# An antibody Fv against ZapA, substitution by substitution

A lysine held between two antibody glutamates marked the binding site on cell division protein ZapA from a Bacteroidota bacterium. The site lay mostly on β-strands, with a helix alongside.

Target sequence: MKDKLSIKVSIAGRIYPVTIERSEEENVRKAVKAINEKVSDYEKNFDIKDRQDLLAMASLNFASKSVELEHSSHKDERSILDRLEKADKLISAELGR

Starting Fv: VH: QVQLQESGAEVMKPGASVKISCKATGYSITDGVMEWVKQRPGHGLEWIGEIYPRLGKTYYNEKFKGKATFTADTSSNTAYMQLSSLTSEDSAVYYCARLTVDDTYWGQGTTLTVSS VL: DIELTQSPATLSVTPGDSVSLSCRASQSIDDELHWYQQKSHESPRLLIKYATTLHSGIPSRFSGSGSGTDFTLSINSVETEDFGMYFCQQGYYVSSTFGGGTKLEIK

Modelled complex:
């Protein structure tokens, strides 16, 4: 609570008040910038003017990337665990135990 | 064209309350934030606070908590600021304003005079 | 809370002079600093948005610079219509948003 910060951000041309952890300010502002860049890209490249449609497309884009990133992270964790298990078996065999 | 039309000048006695209106045309007040600003003669602009009608949120400068109250009527597309327990320190011009990323829109100002 | 400190409080100049007005923020507001002009008995008028972007319809003799905490409004060759008050405003935080102003007056 003590480290809360109330900031103003613009998303797709509308200003919102957002209360965040002070430590998260940089990341939140980077995220807002990324959203607005994507919205601008959709508006220009697909001639979409409706704010809800623009935000829906941007939301789908970022959510798809998040799911992909989450899947890759789980895959990497499993691969690391598999490698550690193989190493443990090899070490155990070398020691004759 | 976006326009903000404020209510007319008011002359009030100390201790009274006043309600200033800000009627928007050319956009819906639910599409953003409405700012309220005080300016005493020969002074700078002093932020009173703001209202987000769609979100149902209000934010006040600490100096104006208990003094100013914001409301909005979406059916008439009008924002309101009530000032209570008036004193001579409340004599000023009061603006409503819409500040967007592309432009700013200001009411014409409402002059409030508090005297006995 | 964010404080915006404008200096000088008053600038007395002759038409044709070039001037710079300063606005300093008490903590970083990135580029979310906007400049307004206010003439006597009028509402404020947006001049510069996001520290450096000239607003539509504003003469090119106006320019803005700076980021973070130190910002400058420059007027190249002041015209008689430019005399009045100049305010900076921050849009980065929910709090007090305006500087105290600089009065530009004829010498």
């Amino acid at each position: 609570m003590k480290d809360k910060l109330s900031i103003k951000v613009s998303i797709a041309g509308r200003i919102y008040p957002v209360t965040i952890e002070r430590s998260e300010e940089e990341n939140v502002r980077k995220a807002v910038k990324a959203i607005n860049e994507k919205v601008s890209d959709y508006e220009k490249n697909f001639d979409i003017k409706d704010r809800q449609d623009l935000l829906a497309m941007a939301s789908l884009n970022f959510a798809s990337k998040s799911v992909e990133l989450e899947h890759s992270s789980h895959k990497d964790e499993r691969s690391i665990l598999d490698r550690l298990e193989k190493a443990d078996k090899l070490i155990s065999a070398e020691l004759g135990r | 064209q976006v326009q903000l039309q404020e209510s007319g000048a008011e002359v009030m006695k100390p201790g009274a309350s006043v309600k200033i209106s800000c009627k928007a045309t050319g956009y819906s007040i639910t599409d953003g934030v409405m700012e309220w600003v005080k300016q005493r003669p020969g002074h700078g602009l002093e932020w009173i606070g703001e209202i987000y009608p769609r979100l149902g949120k209000t934010y006040y400068n600490e100096k104006f908590k208990g003094k100013a109250t914001f409301t909005a009527d979406t059916s008439s597309n009008t924002a309101y600021m009530q000032l209570s327990s008036l004193t001579s320190e409340d004599s000023a011009v009061y603006y409503c304003a819409r500040l967007t990323v592309d432009d700013t829109y200001w009411g014409q100002g409402t002059t409030l005079t508090v005297s006995s | 809370d964010i404080e915006l400190t404008q200096s000088p409080a008053t600038l007395s100049v002759t038409p044709g002079d070039s001037v710079s007005l300063s606005c300093r923020a008490s903590q970083s507001i990135d580029d979310e600093l906007h400049w307004y002009q206010q003439k006597s008995h009028e509402s404020p008028r947006l001049l510069i948005k996001y520290a450096t972007t000239l607003h539509s319809g504003i003469p090119s003799r106006f320019s803005g610079s700076g980021s973070g905490t130190d910002f400058t409004l420059s007027i190249n060759s002041v015209e008689t219509e430019d005399f009045g008050m100049y305010f900076c405003q921050q849009g980065y935080y929910v709090s007090s948003t305006f500087g105290g102003g600089t009065k530009l007056e004829i010498k």

HC and LC denote the binder's heavy and light chains, each numbered sequentially rather than by an antibody scheme. All structures and effects came from computation and interface scoring, not from experiment.

Initially, HC E35 and HC E50 formed salt bridges with that lysine, target K8. The second HC loop covered target I15, Y16 and P17, while the third LC loop hydrogen-bonded to the backbone of target S6 and K8. This design was the first baseline.

## 1. HC G32F, Y52A, L99M and T100N

HC Y52 lay against target I15, Y16 and P17, HC L99 and T100 grazed target I15, and HC G32 had no regular partner. The mutant came out far behind in the prediction and could not be placed reliably. Losing the aromatic ring may have contributed, although the substitutions were not separated.

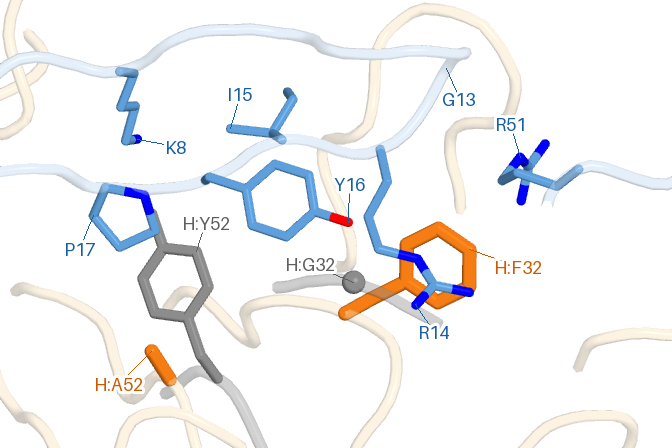
HC Y52A and G32F near target I15, Y16 and P17, with old side chains gray, new ones orange and target residues blue. These views use one predicted model apiece and draw its polar contacts as dashes; the text counts only contacts that most of the models share.

## 2. HC Y59N

HC Y59 rested on target P17. Asparagine was computed to be unfavorable and left the binding geometry uncertain. A short polar amide probably covered the nonpolar proline ring poorly.

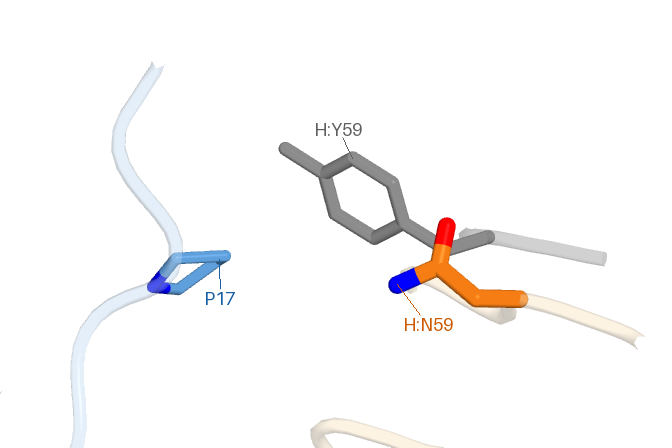
HC Y59N beside target P17.

## 3. HC E50K

HC E50 paired with target K8. Reversing its charge was expected to reduce affinity greatly. No dependable complex emerged, plausibly because a salt bridge had given way to repulsion between lysines.

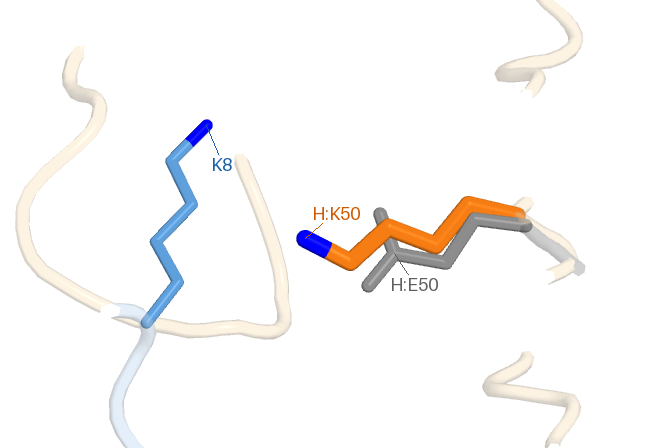
HC E50K beside target K8.

## 4. HC D31W, Y52F and Y59R

HC D31 formed a salt bridge with target R14, and both tyrosines contacted target P17. This mutant was a much poorer predicted binder, with unresolved contacts. Removing an acid and adding arginine may have suited this basic site badly.

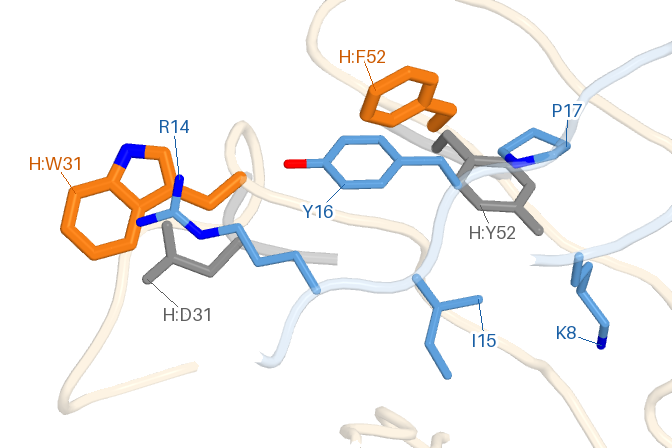
HC Y52F and D31W near target R14, I15, Y16 and P17.

## 5. HC Y52W and T100D, LC Y92W

HC Y52 covered target I15 through P17, and HC T100 brushed target I15. LC Y92 leaned on target R29 and hydrogen-bonded to both it and target K8. The mutant came out about level in the prediction and was not kept.

HC W52 contacted target K8, I15 and P17, HC D100 met target I15, and LC V94 reached target P17. LC W92 kept the backbone bonds and packing but lost the side-chain bond to target R29. Large aromatics seemed tolerable, though gains and losses may have cancelled.

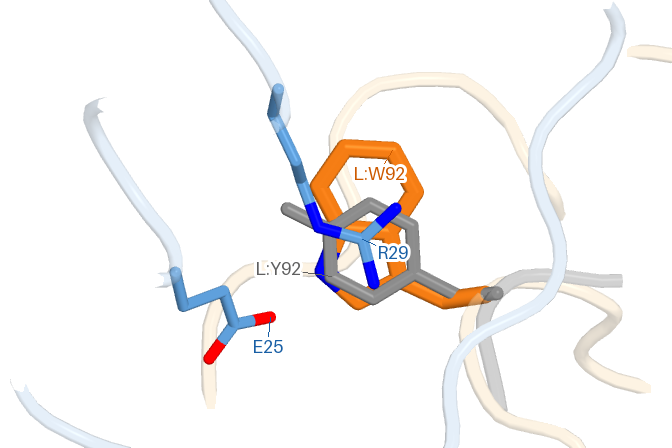
LC Y92W near target E25 and R29.

## 6. HC Y52V, LC Y93R and V94A

HC Y52 covered the patch around target P17. LC Y93 lay against target L5, I7 and E25, hydrogen-bonding to the last, and LC V94 engaged target S6. The combination was far inferior by the score. Its placement was uncertain, perhaps because both chains had surrendered nonpolar surface.

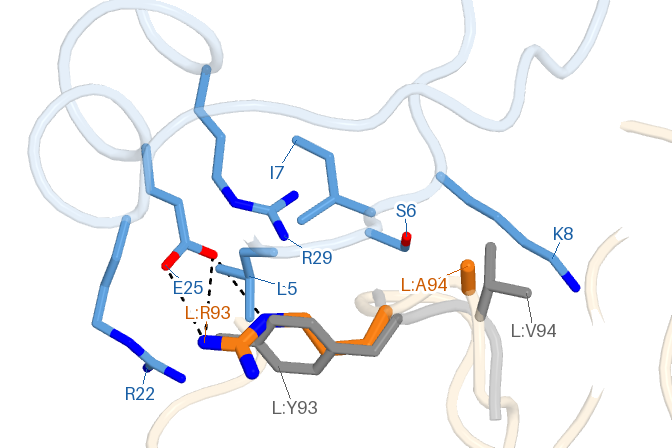
LC Y93R and V94A near target L5, S6, I7 and E25.

## 7. HC Y52N

Here the ring spanning target I15, Y16 and P17 was replaced alone. The substitution was expected to reduce affinity, and no trustworthy contacts could be assigned. Asparagine was probably too small and polar for this hydrophobic patch.

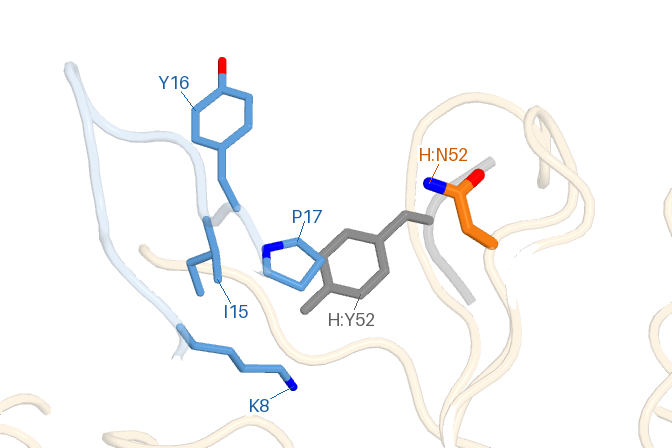
HC Y52N near target I15, Y16 and P17.

## 8. HC D31Y and Y52M, LC Y92E

The original residues engaged target R14, the P17 patch, and K8 and R29, respectively. Their replacement was computed to be strongly unfavorable. The model settled on no clear arrangement, possibly reflecting the combined loss of a salt bridge and aromatic packing.

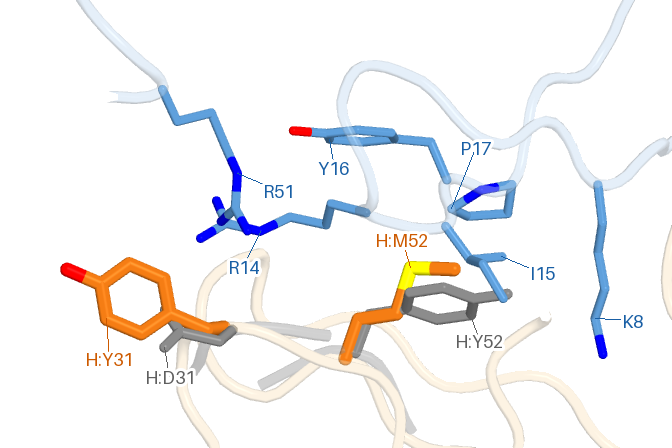
HC Y52M and D31Y, overlaid on the earlier design's pose, near target R14 through P17.

## 9. HC E35D, Y52T and V101M

HC E35 paired with target K8, HC Y52 covered the target's P17 patch, and HC V101 skimmed target S10 and I15. The mutant came out behind in the prediction, without a reliable orientation. The shorter aspartate might have reached the lysine less easily, but losing the tyrosine could also explain the result.

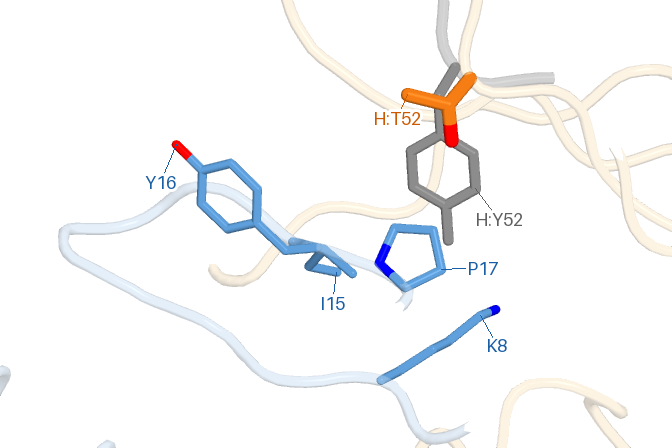
HC Y52T near target K8, I15, Y16 and P17.

## 10. HC Y52W, L55I and Y59F

All three original residues touched target P17. Predicted affinity was essentially unchanged, so the baseline stayed.

HC W52 contacted target Y16 and P17, and HC F59 remained on the proline, but HC I55 lost steady contact. HC L99 gained packing with target K8 and I15, as did HC V101 with target G13. These gains may have been offset by losing the HC D31 salt bridge and the LC Y92 backbone bond to target K8.

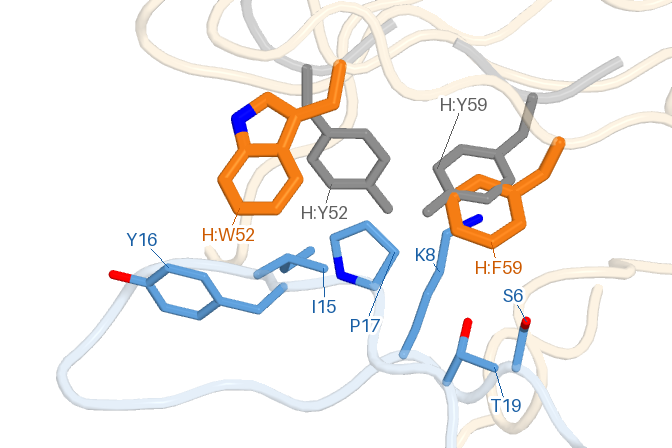
HC Y52W and Y59F near target I15, Y16 and P17.

## 11. HC Y52H and Y59K, LC Y92H and Y93F

The HC tyrosines met target P17, while the LC pair hydrogen-bonded to target R29 and E25. Replacing all four gave a far poorer predicted binder. Its contacts were indeterminate, though less hydrophobic cover and missing hydroxyl groups were plausible causes.

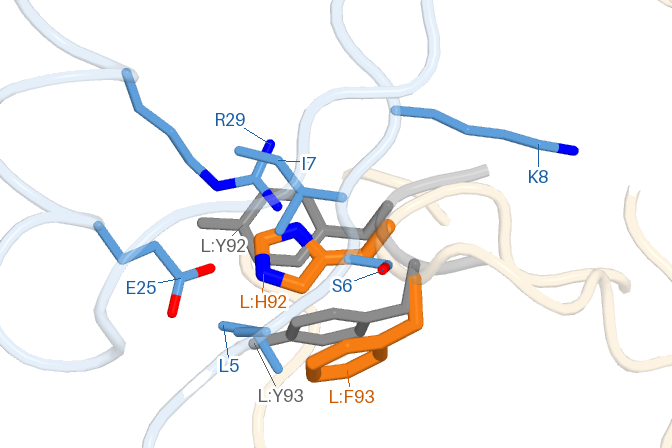
LC Y93F and Y92H, overlaid on the earlier design's pose, near target I7, E25 and R29.

## 12. HC E50N, Y59Q and V101L

HC E50 bridged to target K8, HC Y59 sat on target P17, and HC V101 lightly touched target S10 and I15. These substitutions were expected to reduce affinity sharply, and no convincing complex formed in the model. Neutralizing a partner of the lysine was a likely contributor, though it was not tested alone.

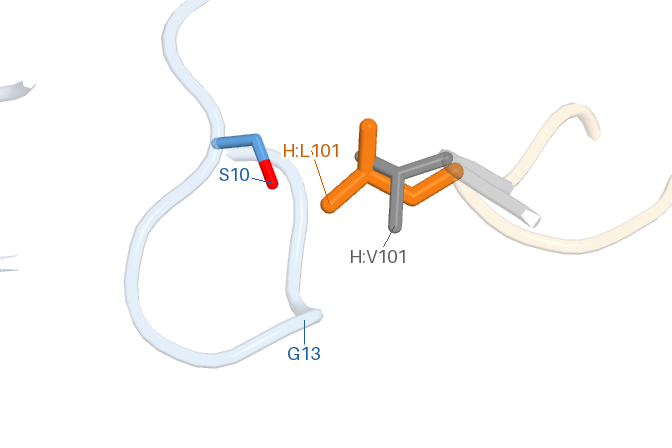
HC V101L near target S10 and G13.

## 13. HC D31W, LC Y92L and V94Y

HC D31 paired with target R14, while LC Y92 and V94 bonded to the backbone of target K8 and S6. By the score, the mutant was markedly inferior, and its position remained unclear. Backbone bonds depend on the neighboring side chains fitting, so a bulky tyrosine may have disturbed the pairing, compounding the loss of the acid.

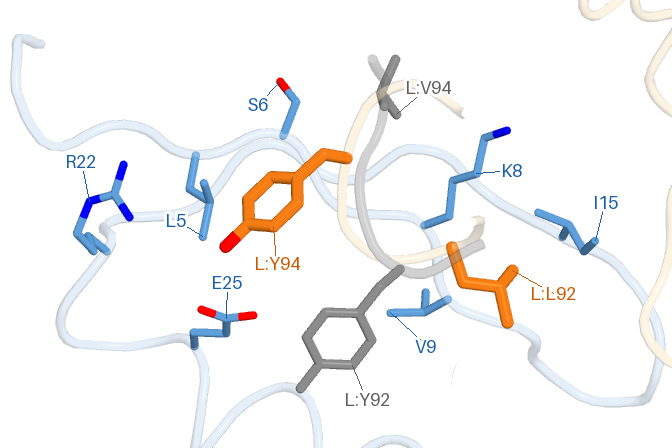
LC V94Y and Y92L, overlaid on the earlier design's pose, near target S6 and K8.

## 14. HC V33I

HC V33 had no persistent contact with the target. Isoleucine was expected to enhance affinity, and this mutant became the baseline.

HC I33 reached target I15, suggesting that one extra carbon filled a small hydrophobic gap. Elsewhere, HC V101 gained contact with target G13 and LC V94 with target P17, while HC Y52 lost target Y16.

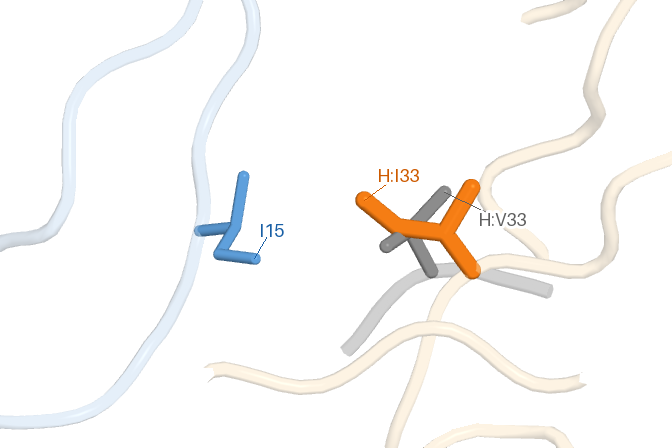
HC V33I beside target I15.

## 15. HC D31E, K57F and T104H

In the new baseline, HC D31 only grazed target R14, HC K57 brushed target P17, and HC T104 had no steady partner. The mutant came out ahead in the prediction, and all three substitutions were carried forward.

HC E31 made a backbone hydrogen bond with target R14. HC F57 still only brushed the proline, and HC H104 remained unengaged. HC I33 gained target P17, HC Y52 regained target Y16, and HC L55 shifted from target P17 to Y16. HC R54 stopped pressing against target R14. Better hydrophobic fit and less crowding of like charges may have helped, but no single substitution could be credited.

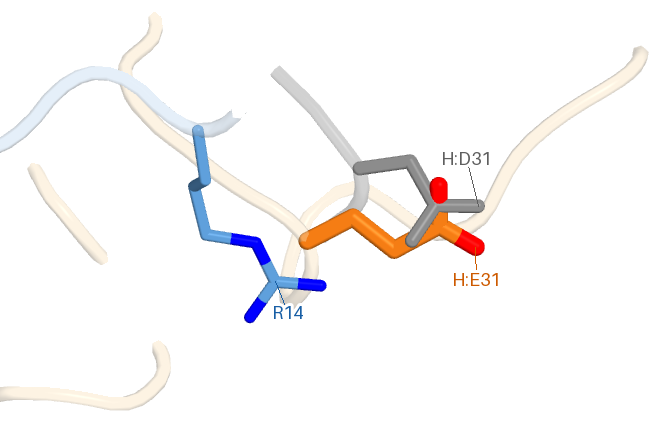
HC D31E beside target R14.

## 16. LC Y92E, Y93L and V94N

This LC segment paired with the backbone of target S6 and K8 and contacted target L5, I7, P17, E25 and R29. Its replacement was computed to be highly unfavorable and was discarded. No binding mode could be trusted, probably because the rings and valine had supported the strand pairing.

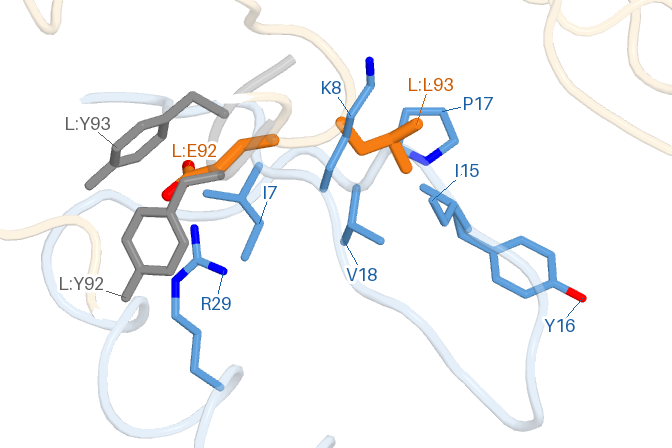
LC Y93L and Y92E, overlaid on the earlier design's pose, near target I7, K8 and R29.

## 17. HC T58I and Y59M, LC I29V and S95H

Of these residues, only HC Y59 made steady contact, lying against target S6 and P17. The mutant was superior by the score and became the baseline.

HC M59 merely skimmed target S6, and the other new residues made no lasting contacts, but HC F57 now settled onto target P17. Methionine may have made room for that ring. The contacts did not show what the other substitutions contributed.

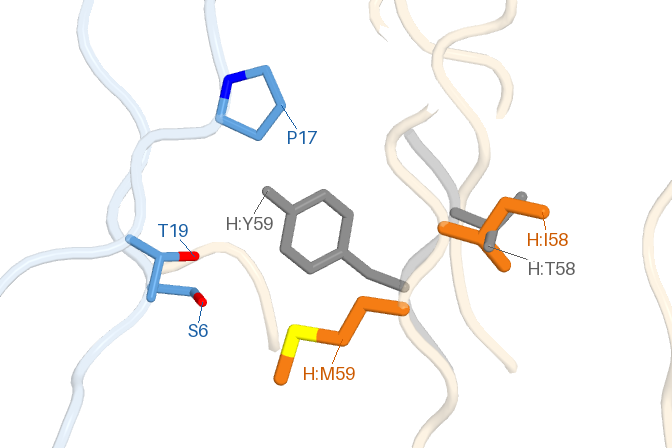
HC Y59M and T58I near target S6, P17 and T19.

## The resulting design

Mutant 17 was the best overall and a far better predicted binder than the start, with a confidently modelled interface. It carried HC D31E, V33I, K57F, T58I, Y59M and T104H, plus LC I29V and S95H.

Final Fv: VH: QVQLQESGAEVMKPGASVKISCKATGYSITEGIMEWVKQRPGHGLEWIGEIYPRLGFIMYNEKFKGKATFTADTSSNTAYMQLSSLTSEDSAVYYCARLTVDDHYWGQGTTLTVSS VL: DIELTQSPATLSVTPGDSVSLSCRASQSVDDELHWYQQKSHESPRLLIKYATTLHSGIPSRFSGSGSGTDFTLSINSVETEDFGMYFCQQGYYVHSTFGGGTKLEIK

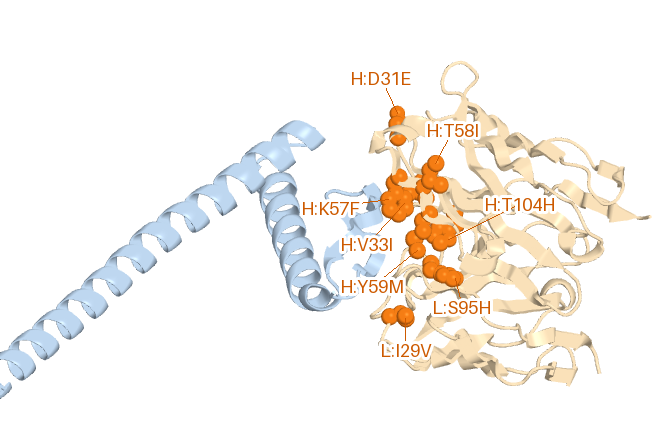
The final complex, with the target pale blue, the binder pale orange and side chains that differ from the start as orange spheres.

## What this target wanted from a binder

The predictions favored keeping glutamates at HC 35 and 50 around target K8, with the clearest evidence at HC 50. They also favored hydrophobic cover over target I15, Y16 and P17: isoleucine at HC 33 and a large aromatic at HC 52, accompanied in the final design by HC L55, F57 and V101. Tyrosine, phenylalanine and methionine were each accommodated at HC 59, the last when HC F57 covered the proline.

On the other chain, the favored designs kept LC Y92, Y93 and V94, combining backbone pairing with aromatic contacts to the target helix. These positions were only changed in groups, so their individual needs remained less certain.

The predictions argued against a positive charge facing target K8, small polar residues at HC 52 or 59, and wholesale replacement of LC 92 through 94.